# A minibinder against a PepSY domain-containing protein

The starting design was a 72-residue minibinder that laid one strand and two helices against its target, a PepSY domain-containing protein from an Ignavibacteria bacterium.

Target sequence: MNSFFATFVVALFLFHQPLNAHLSSGHFLTDSTQSHLTSSSDNEITEAISITSLALEGKIIKAEKKFAKERTFWEVEVISPTGSTVELQVSTEEDKILAIIAEEGPFDYELIVADALKKFSEVRAQAESVSASKVLKWKLVESKSGMQYHFWMFTKGGAAQLKIDAVTGERIMKKSAKKKK

Starting binder sequence: QREVVKFTPAQLDMNVALGRFLRKVLKIRKKYGNSKKAKRKIRKLLRKFEKKFKKVPGFEDIKKYVQNKYLN

In silico complex, binder last:
Amino acid sequence: MNSFFATFVVALFLFHQPLNAHLSSGHFLTDSTQSHLTSSSDNEITEAISITSLALEGKIIKAEKKFAKERTFWEVEVISPTGSTVELQVSTEEDKILAIIAEEGPFDYELIVADALKKFSEVRAQAESVSASKVLKWKLVESKSGMQYHFWMFTKGGAAQLKIDAVTGERIMKKSAKKKK
Amino acid sequence: QREVVKFTPAQLDMNVALGRFLRKVLKIRKKYGNSKKAKRKIRKLLRKFEKKFKKVPGFEDIKKYVQNKYLN
Repeated sequence: MNSFFATFVVALFLFHQPLNAHLSSGHFLTDSTQSHLTSSSDNEITEAISITSLALEGKIIKAEKKFAKERTFWEVEVISPTGSTVELQVSTEEDKILAIIAEEGPFDYELIVADALKKFSEVRAQAESVSASKVLKWKLVESKSGMQYHFWMFTKGGAAQLKIDAVTGERIMKKSAKKKK
Repeated sequence: QREVVKFTPAQLDMNVALGRFLRKVLKIRKKYGNSKKAKRKIRKLLRKFEKKFKKVPGFEDIKKYVQNKYLN
């Protein structure tokens, strides 16, 4: 169980009064602008950087806090050792990686996301073998059925997308083409 | 409500080193669990990291993060 849950409970009690914003941002510290940014955003960004830096070796050049669909996450940009940009979407509240997005290669790296997930290098090799093509871009995303690797490549038959279940390594052959006529 | 955070060159170097440090911590935890021996080894690594980066903005937050997650 994550210990930051106790911090969340304390914040709920403080929400009961309008003065809570003043108390949390200005408690005895005279420079509330600096102390507010230092105490709250630096802690969250430090967690996001730590999760990201463990997951992927590279230079973290930018981080931006986002809120979407009742979910807060950090969008963190990393330059890989071979010079490609990788975006990680990191939830500090859930202490996990929600998504990884790589729009351009090279993809000569490895990731440490979760023990239950197949390794990116292995799944990428599988995708390239199945398609007889090089991966042009990839994502790791959360879907309703779980985490999936999505690969885009140019095959002999044209541009294609392969989806692979990140836990099982099984291909998800969905083209939304139910009519083959 | 949201801010884009960019990093100084010193912070970029610190963040790369942090990743290498954390991977060593994971190896120690795999081998020794949450034992007293594991914590001593992690503290030794943290001191080496501190000597390099103690003057870099954000180091103290990283130190607290490591202490809370791996040493408490």

All structures and the effects of all swaps were inferred from computed predictions, not measured.

The binder's strand paired with a target strand through a backbone hydrogen bond from Val5 to target Ala63, while binder Phe7 nestled among target Ile45, Ile49 and residues 60 to 63. The binder's first helix set Leu18, Leu22 and Leu26 along a target helix bearing Ser50 and Leu54. Its third helix supplied Tyr65, and salt bridges bordered the site.

Each round made swaps in the parent sequence, the best design up to that point, and was judged against it.

## The strand and the helical face

Round 1 combined Glu3Pro and Val4Lys in the binder's strand, and the pair was computed to be unfavorable. Pro3 rested on target Lys65, which glutamate had only grazed. Lys4 kept valine's contacts with target Lys62 and Glu64 but brought a positive charge near Lys62, and binder Arg2 lost its salt bridge to Glu64. Either swap could have been responsible.

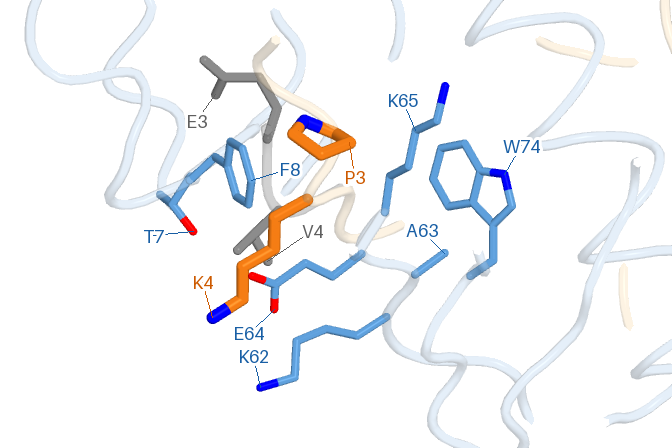
Val4Lys and Glu3Pro, with old side chains in gray and new ones in orange, beside target residues in blue, including Lys62, Glu64 and Lys65. Only one of the repeated predictions is pictured each time, with dashes for its possible hydrogen bonds; the discussion ignores those that don't recur across predictions.

Round 2 paired Val4Ile with Tyr65Phe, with a strongly unfavorable computed result. Ile4 still touched target Lys62 and Glu64, and Phe65 still lay on target Thr46, Glu47 and Ser50. The binder shifted, and its Asn15 gained a hydrogen bond to target Ser53. These contacts did not explain so large a loss.

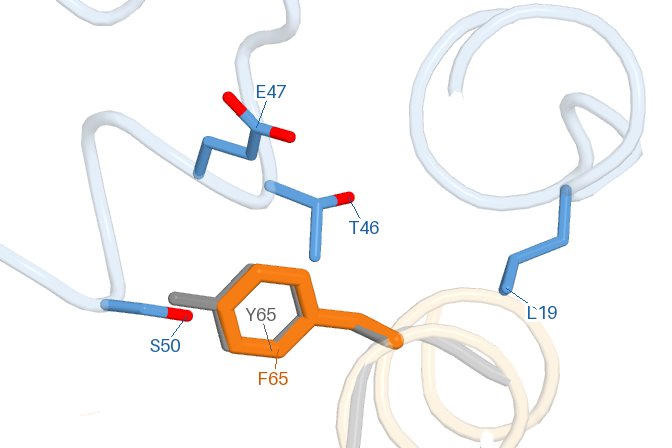
Tyr65Phe beside target Thr46, Glu47 and Ser50.

In round 3, Leu22Val alone was computed to be strongly unfavorable. Leucine had reached from the first helix to target Ser50 and Leu54; with valine, the binder could no longer be placed reliably. Valine is shorter and branches next to the backbone, so it may have both fallen short of the target and suited the helix less well.

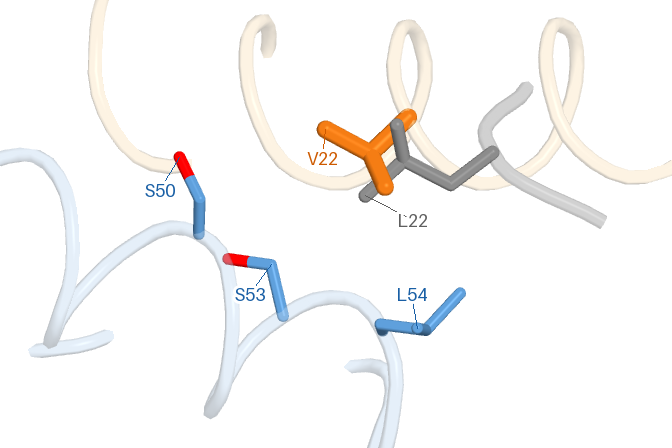
Leu22Val with target Ser50, Ser53 and Leu54.

Round 4 joined Glu3Gln to Tyr65Phe and was also computed to be highly unfavorable. Gln3, like glutamate, only brushed target residues 63 to 65, and Phe65 kept tyrosine's neighbors, although the binder moved. Suspicion fell on Tyr65Phe, which this round shared with round 2.

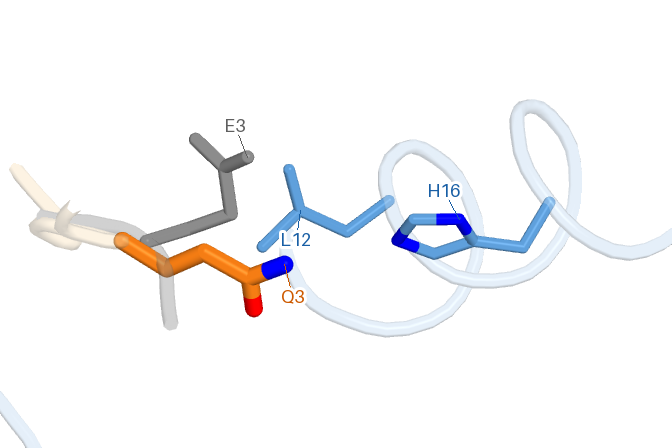
Glu3Gln with target Leu12 and His16.

Round 5 introduced Val4Lys, Lys6Tyr and Lys64Arg, which together were computed to be favorable and entered the parent sequence. Binder Lys6 had scarcely reached target Ile61, whereas Tyr6 lay against target Lys62. Lys4 again sat by target Lys62 and Glu64, and binder position 64 had no lasting contact before or after. An aromatic ring can cover the hydrocarbon stem of a lysine, making Tyr6 a plausible, though unproven, source of the gain.

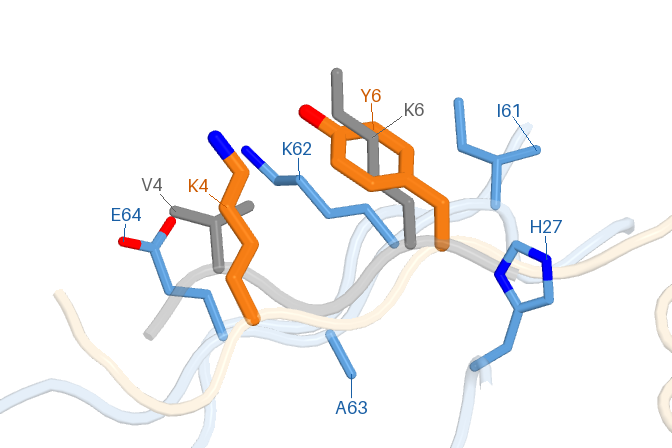
Val4Lys and Lys6Tyr along target residues Ile61 to Glu64.

Round 6 tried Glu3Pro with Tyr65Phe, and the computed effect was strongly unfavorable. In the new parent sequence, Glu3 made a hydrogen bond to target Ser41 and a salt bridge to target Lys65. Proline lost both while keeping the backbone bond to Lys65, and binder Val5 left target Ile45. Phe65 packed as tyrosine had. Every variant carrying it had fared very poorly, suggesting that the hydroxyl suited this polar patch, although that swap was never tested alone.

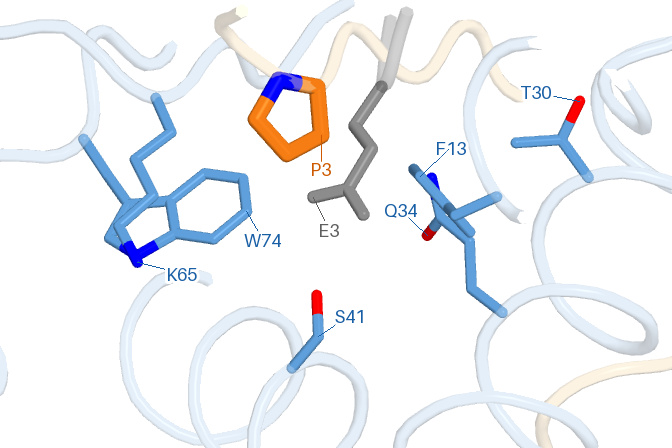
Glu3Pro near target Ser41, Lys65 and Trp74.

## The rim of the interface

Round 7 made Leu26Lys, Lys30Arg and Lys69Asn, a set computed to be unfavorable. Lys26 still met target Leu54, but put a charged side chain against a nonpolar one. Asn69 gave up the salt bridge to target Asp95, while binder position 30 remained without a steady partner. The binder also shifted, taking its Arg23 off target Glu57. Any of these losses might have contributed.

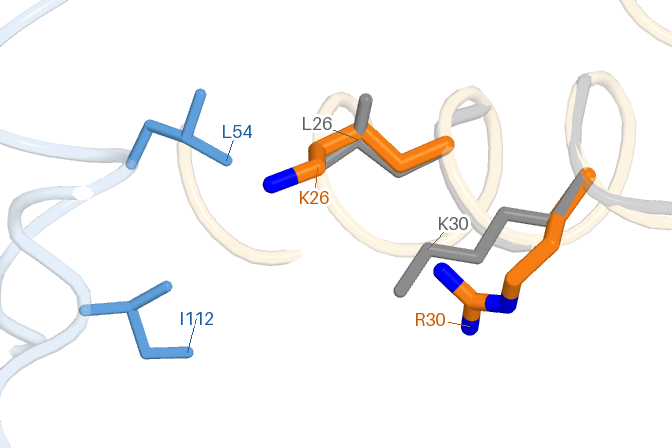
Leu26Lys and Lys30Arg with target Leu54 and Ile112.

Arg2Ile, in round 8, was computed to be roughly neutral and was not kept. Arg2, in the binder's opening loop, no longer held a steady contact in this parent sequence. Isoleucine leaned on target Glu64 as the binder shifted, but a nonpolar contact with a charged residue apparently offered little.

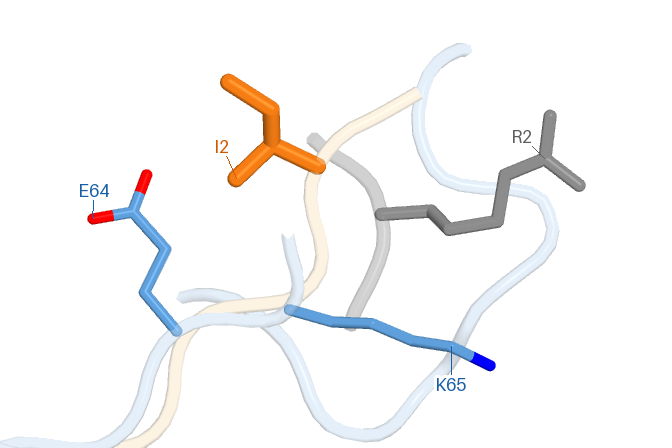
Arg2Ile beside target Glu64 and Lys65.

Round 9 placed Gln11Ile in the first helix, where it was computed to be unfavorable. Neither side chain engaged the target consistently. The binder's placement changed, but direct contacts did not account for the result.

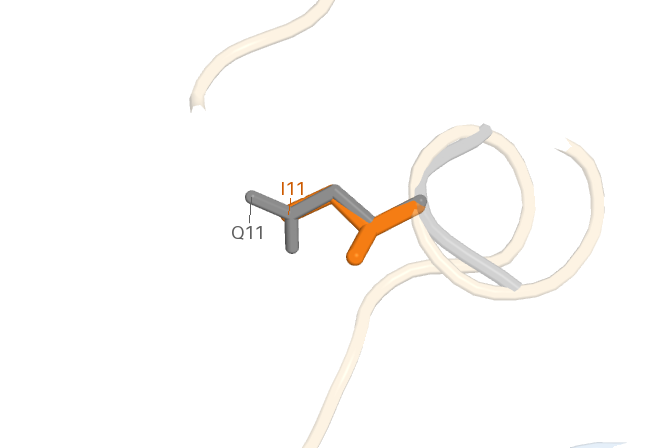
Gln11Ile, with no target residue close enough to be drawn.

For round 10, the computed effect of Arg20Lys, Lys30Ala and Ile62Val was strongly unfavorable. Arg20 had formed a salt bridge with target Glu57, which lysine hardly reached, and binder Arg23 also lost Glu57 in the shifted complex. Binder position 30 stayed free, and position 62 only skimmed target Thr46 either way. Losing arginine's longer reach and broad charged group was the likeliest cause, though the other swaps could have disturbed the helices.

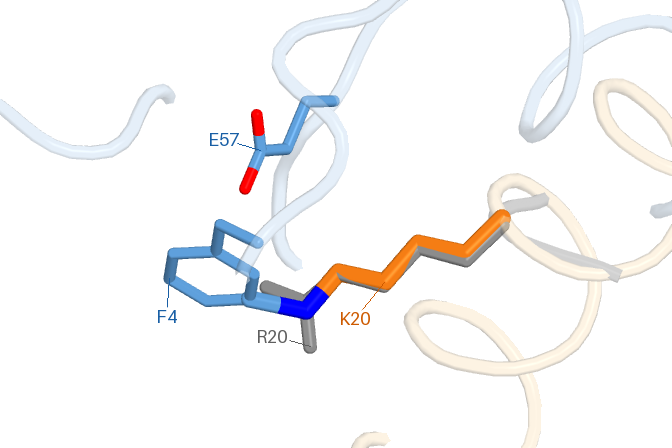
Arg20Lys with target Glu57 and Phe4.

## The isoleucine patch and its flanks

Round 11 brought in Leu12Ile and Asn68Arg; the pair was computed to be favorable and was carried forward. Ile12 retained leucine's contact with target Ile61 and added target Lys59. On the third helix, Arg68 formed a salt bridge to target Glu47 where asparagine had lacked a partner. Binder Phe7 also gained a backbone hydrogen bond to Ile61, although Val5 lost target Ile45. Packing, charge pairing and longer strand pairing may all have helped.

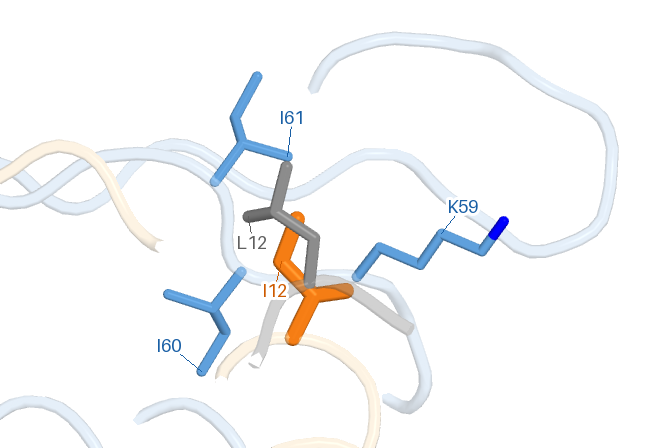
Leu12Ile beside target Lys59, Ile60 and Ile61.

Phe7Leu, Lys31Leu and Tyr65His made up round 12 and were computed to be unfavorable. Leu7 held on to target Ile49, Ile60 and Ile61 but lost Ile45, Lys62 and Ala63. His65 lost target Thr46, and Leu31 gave up a faint contact with target Met1. Binder Leu26 reached target Ile112 in the altered pose, but this apparently did not offset the smaller side chains at positions 7 and 65.

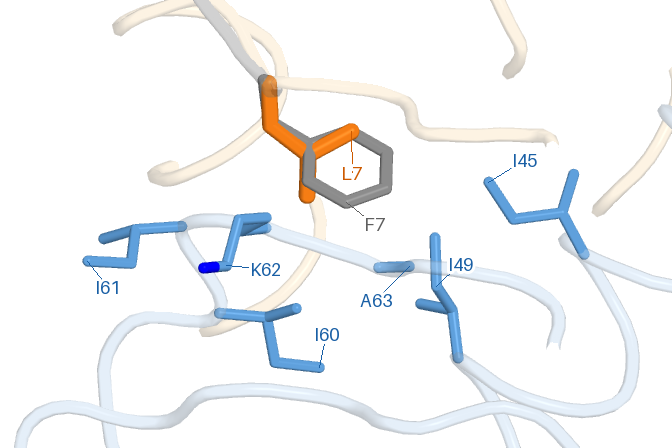
Phe7Leu among target Ile45, Ile49 and residues Ile60 to Ala63.

Round 13 tested Asn15Phe alone, and it was computed to be favorable, so it joined the parent sequence. Asparagine had rested on target Ile49, whereas phenylalanine spanned Ile49 and Ile60 as the binder resettled. A large nonpolar ring probably covered these isoleucines better than a small amide, which is costly to remove from water without hydrogen-bond partners.

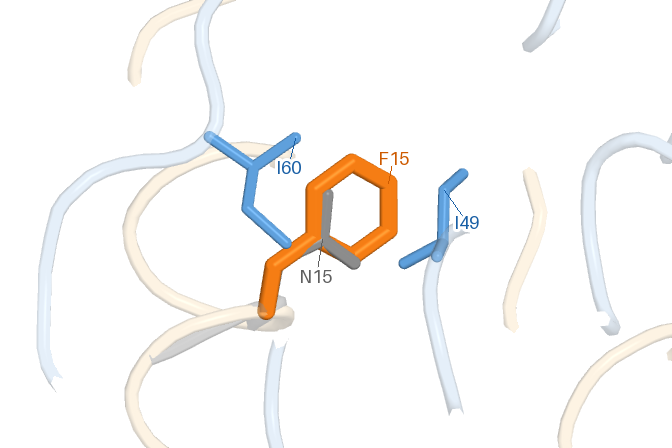
Asn15Phe with target Ile49 and Ile60.

In round 14, Lys4Met was computed to make little difference, and the parent sequence stood. Methionine removed the like-charge encounter with target Lys62 but also lost the packing there, keeping only target Glu64. The two effects may have canceled.

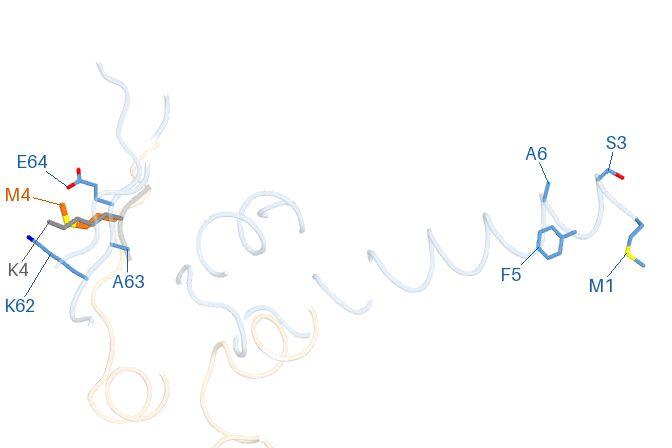
Lys4Met near target Lys62, Ala63 and Glu64.

Round 15 combined Gln1Glu, Lys4Leu and Leu22Lys, with an unfavorable computed outcome. Glu1 lost a marginal contact with target Lys65, and Leu4 kept only target Glu64. Lys22 still touched target Leu54 but exchanged packing on Ser50 for a hydrogen bond to its backbone. As the binder moved, its Arg2 regained the Glu64 salt bridge and its Tyr65 left target Thr46. Since methionine had been tolerated at position 4, the charge at position 22 was a reasonable suspect, though it was not isolated.

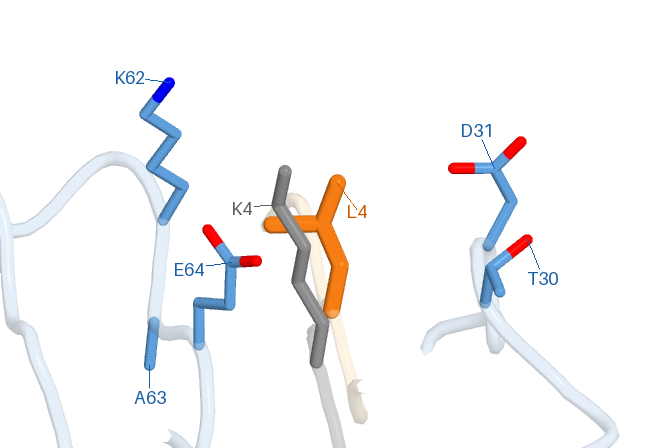
Lys4Leu near target Lys62, Ala63 and Glu64.

## What the target wants from a binder

The best design emerged from round 13 and carried Val4Lys, Lys6Tyr, Leu12Ile, Asn15Phe, Lys64Arg and Asn68Arg. It was computed to be far more favorable than the start, with a confidently predicted interface.

Final binder sequence: QREKVYFTPAQIDMFVALGRFLRKVLKIRKKYGNSKKAKRKIRKLLRKFEKKFKKVPGFEDIKRYVQRKYLN

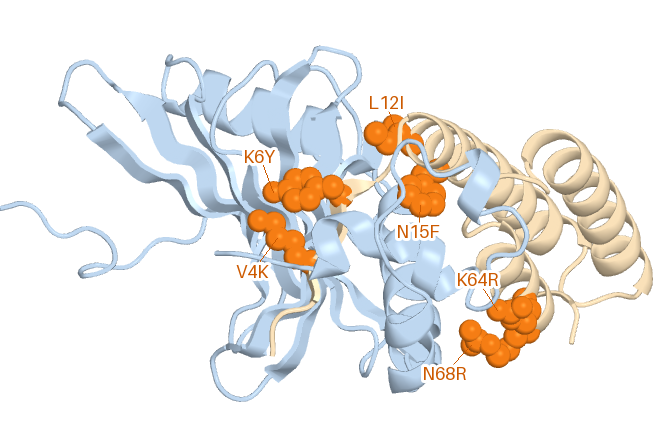
The final complex, with the target in pale blue, the binder in pale orange and side chains that differ from the start as orange spheres.

The predictions favored a binder that paired its strand with target Ile61, Ala63 and Lys65 and covered the neighboring isoleucines with large nonpolar side chains, Phe7 and Phe15. Against the target helix, they favored leucine at binder position 22 and tyrosine at 65. Single swaps supported Phe15 and Leu22, whereas support for Phe7 and Tyr65, as for Tyr6 and Ile12, came from combinations.

Around this center, the favored design matched the target's acidic residues with basic ones: binder Arg20 met Glu57, Lys30 met Asp115, Arg68 met Glu47 and Lys69 met Asp95. Binder positions 2 and 4 tolerated some variation. The predictions argued against valine at binder position 22 and isoleucine at 11 and, less directly, against removing the Tyr65 hydroxyl, shrinking Phe7, shortening Arg20, placing proline at position 3 or setting lysine against target Leu54.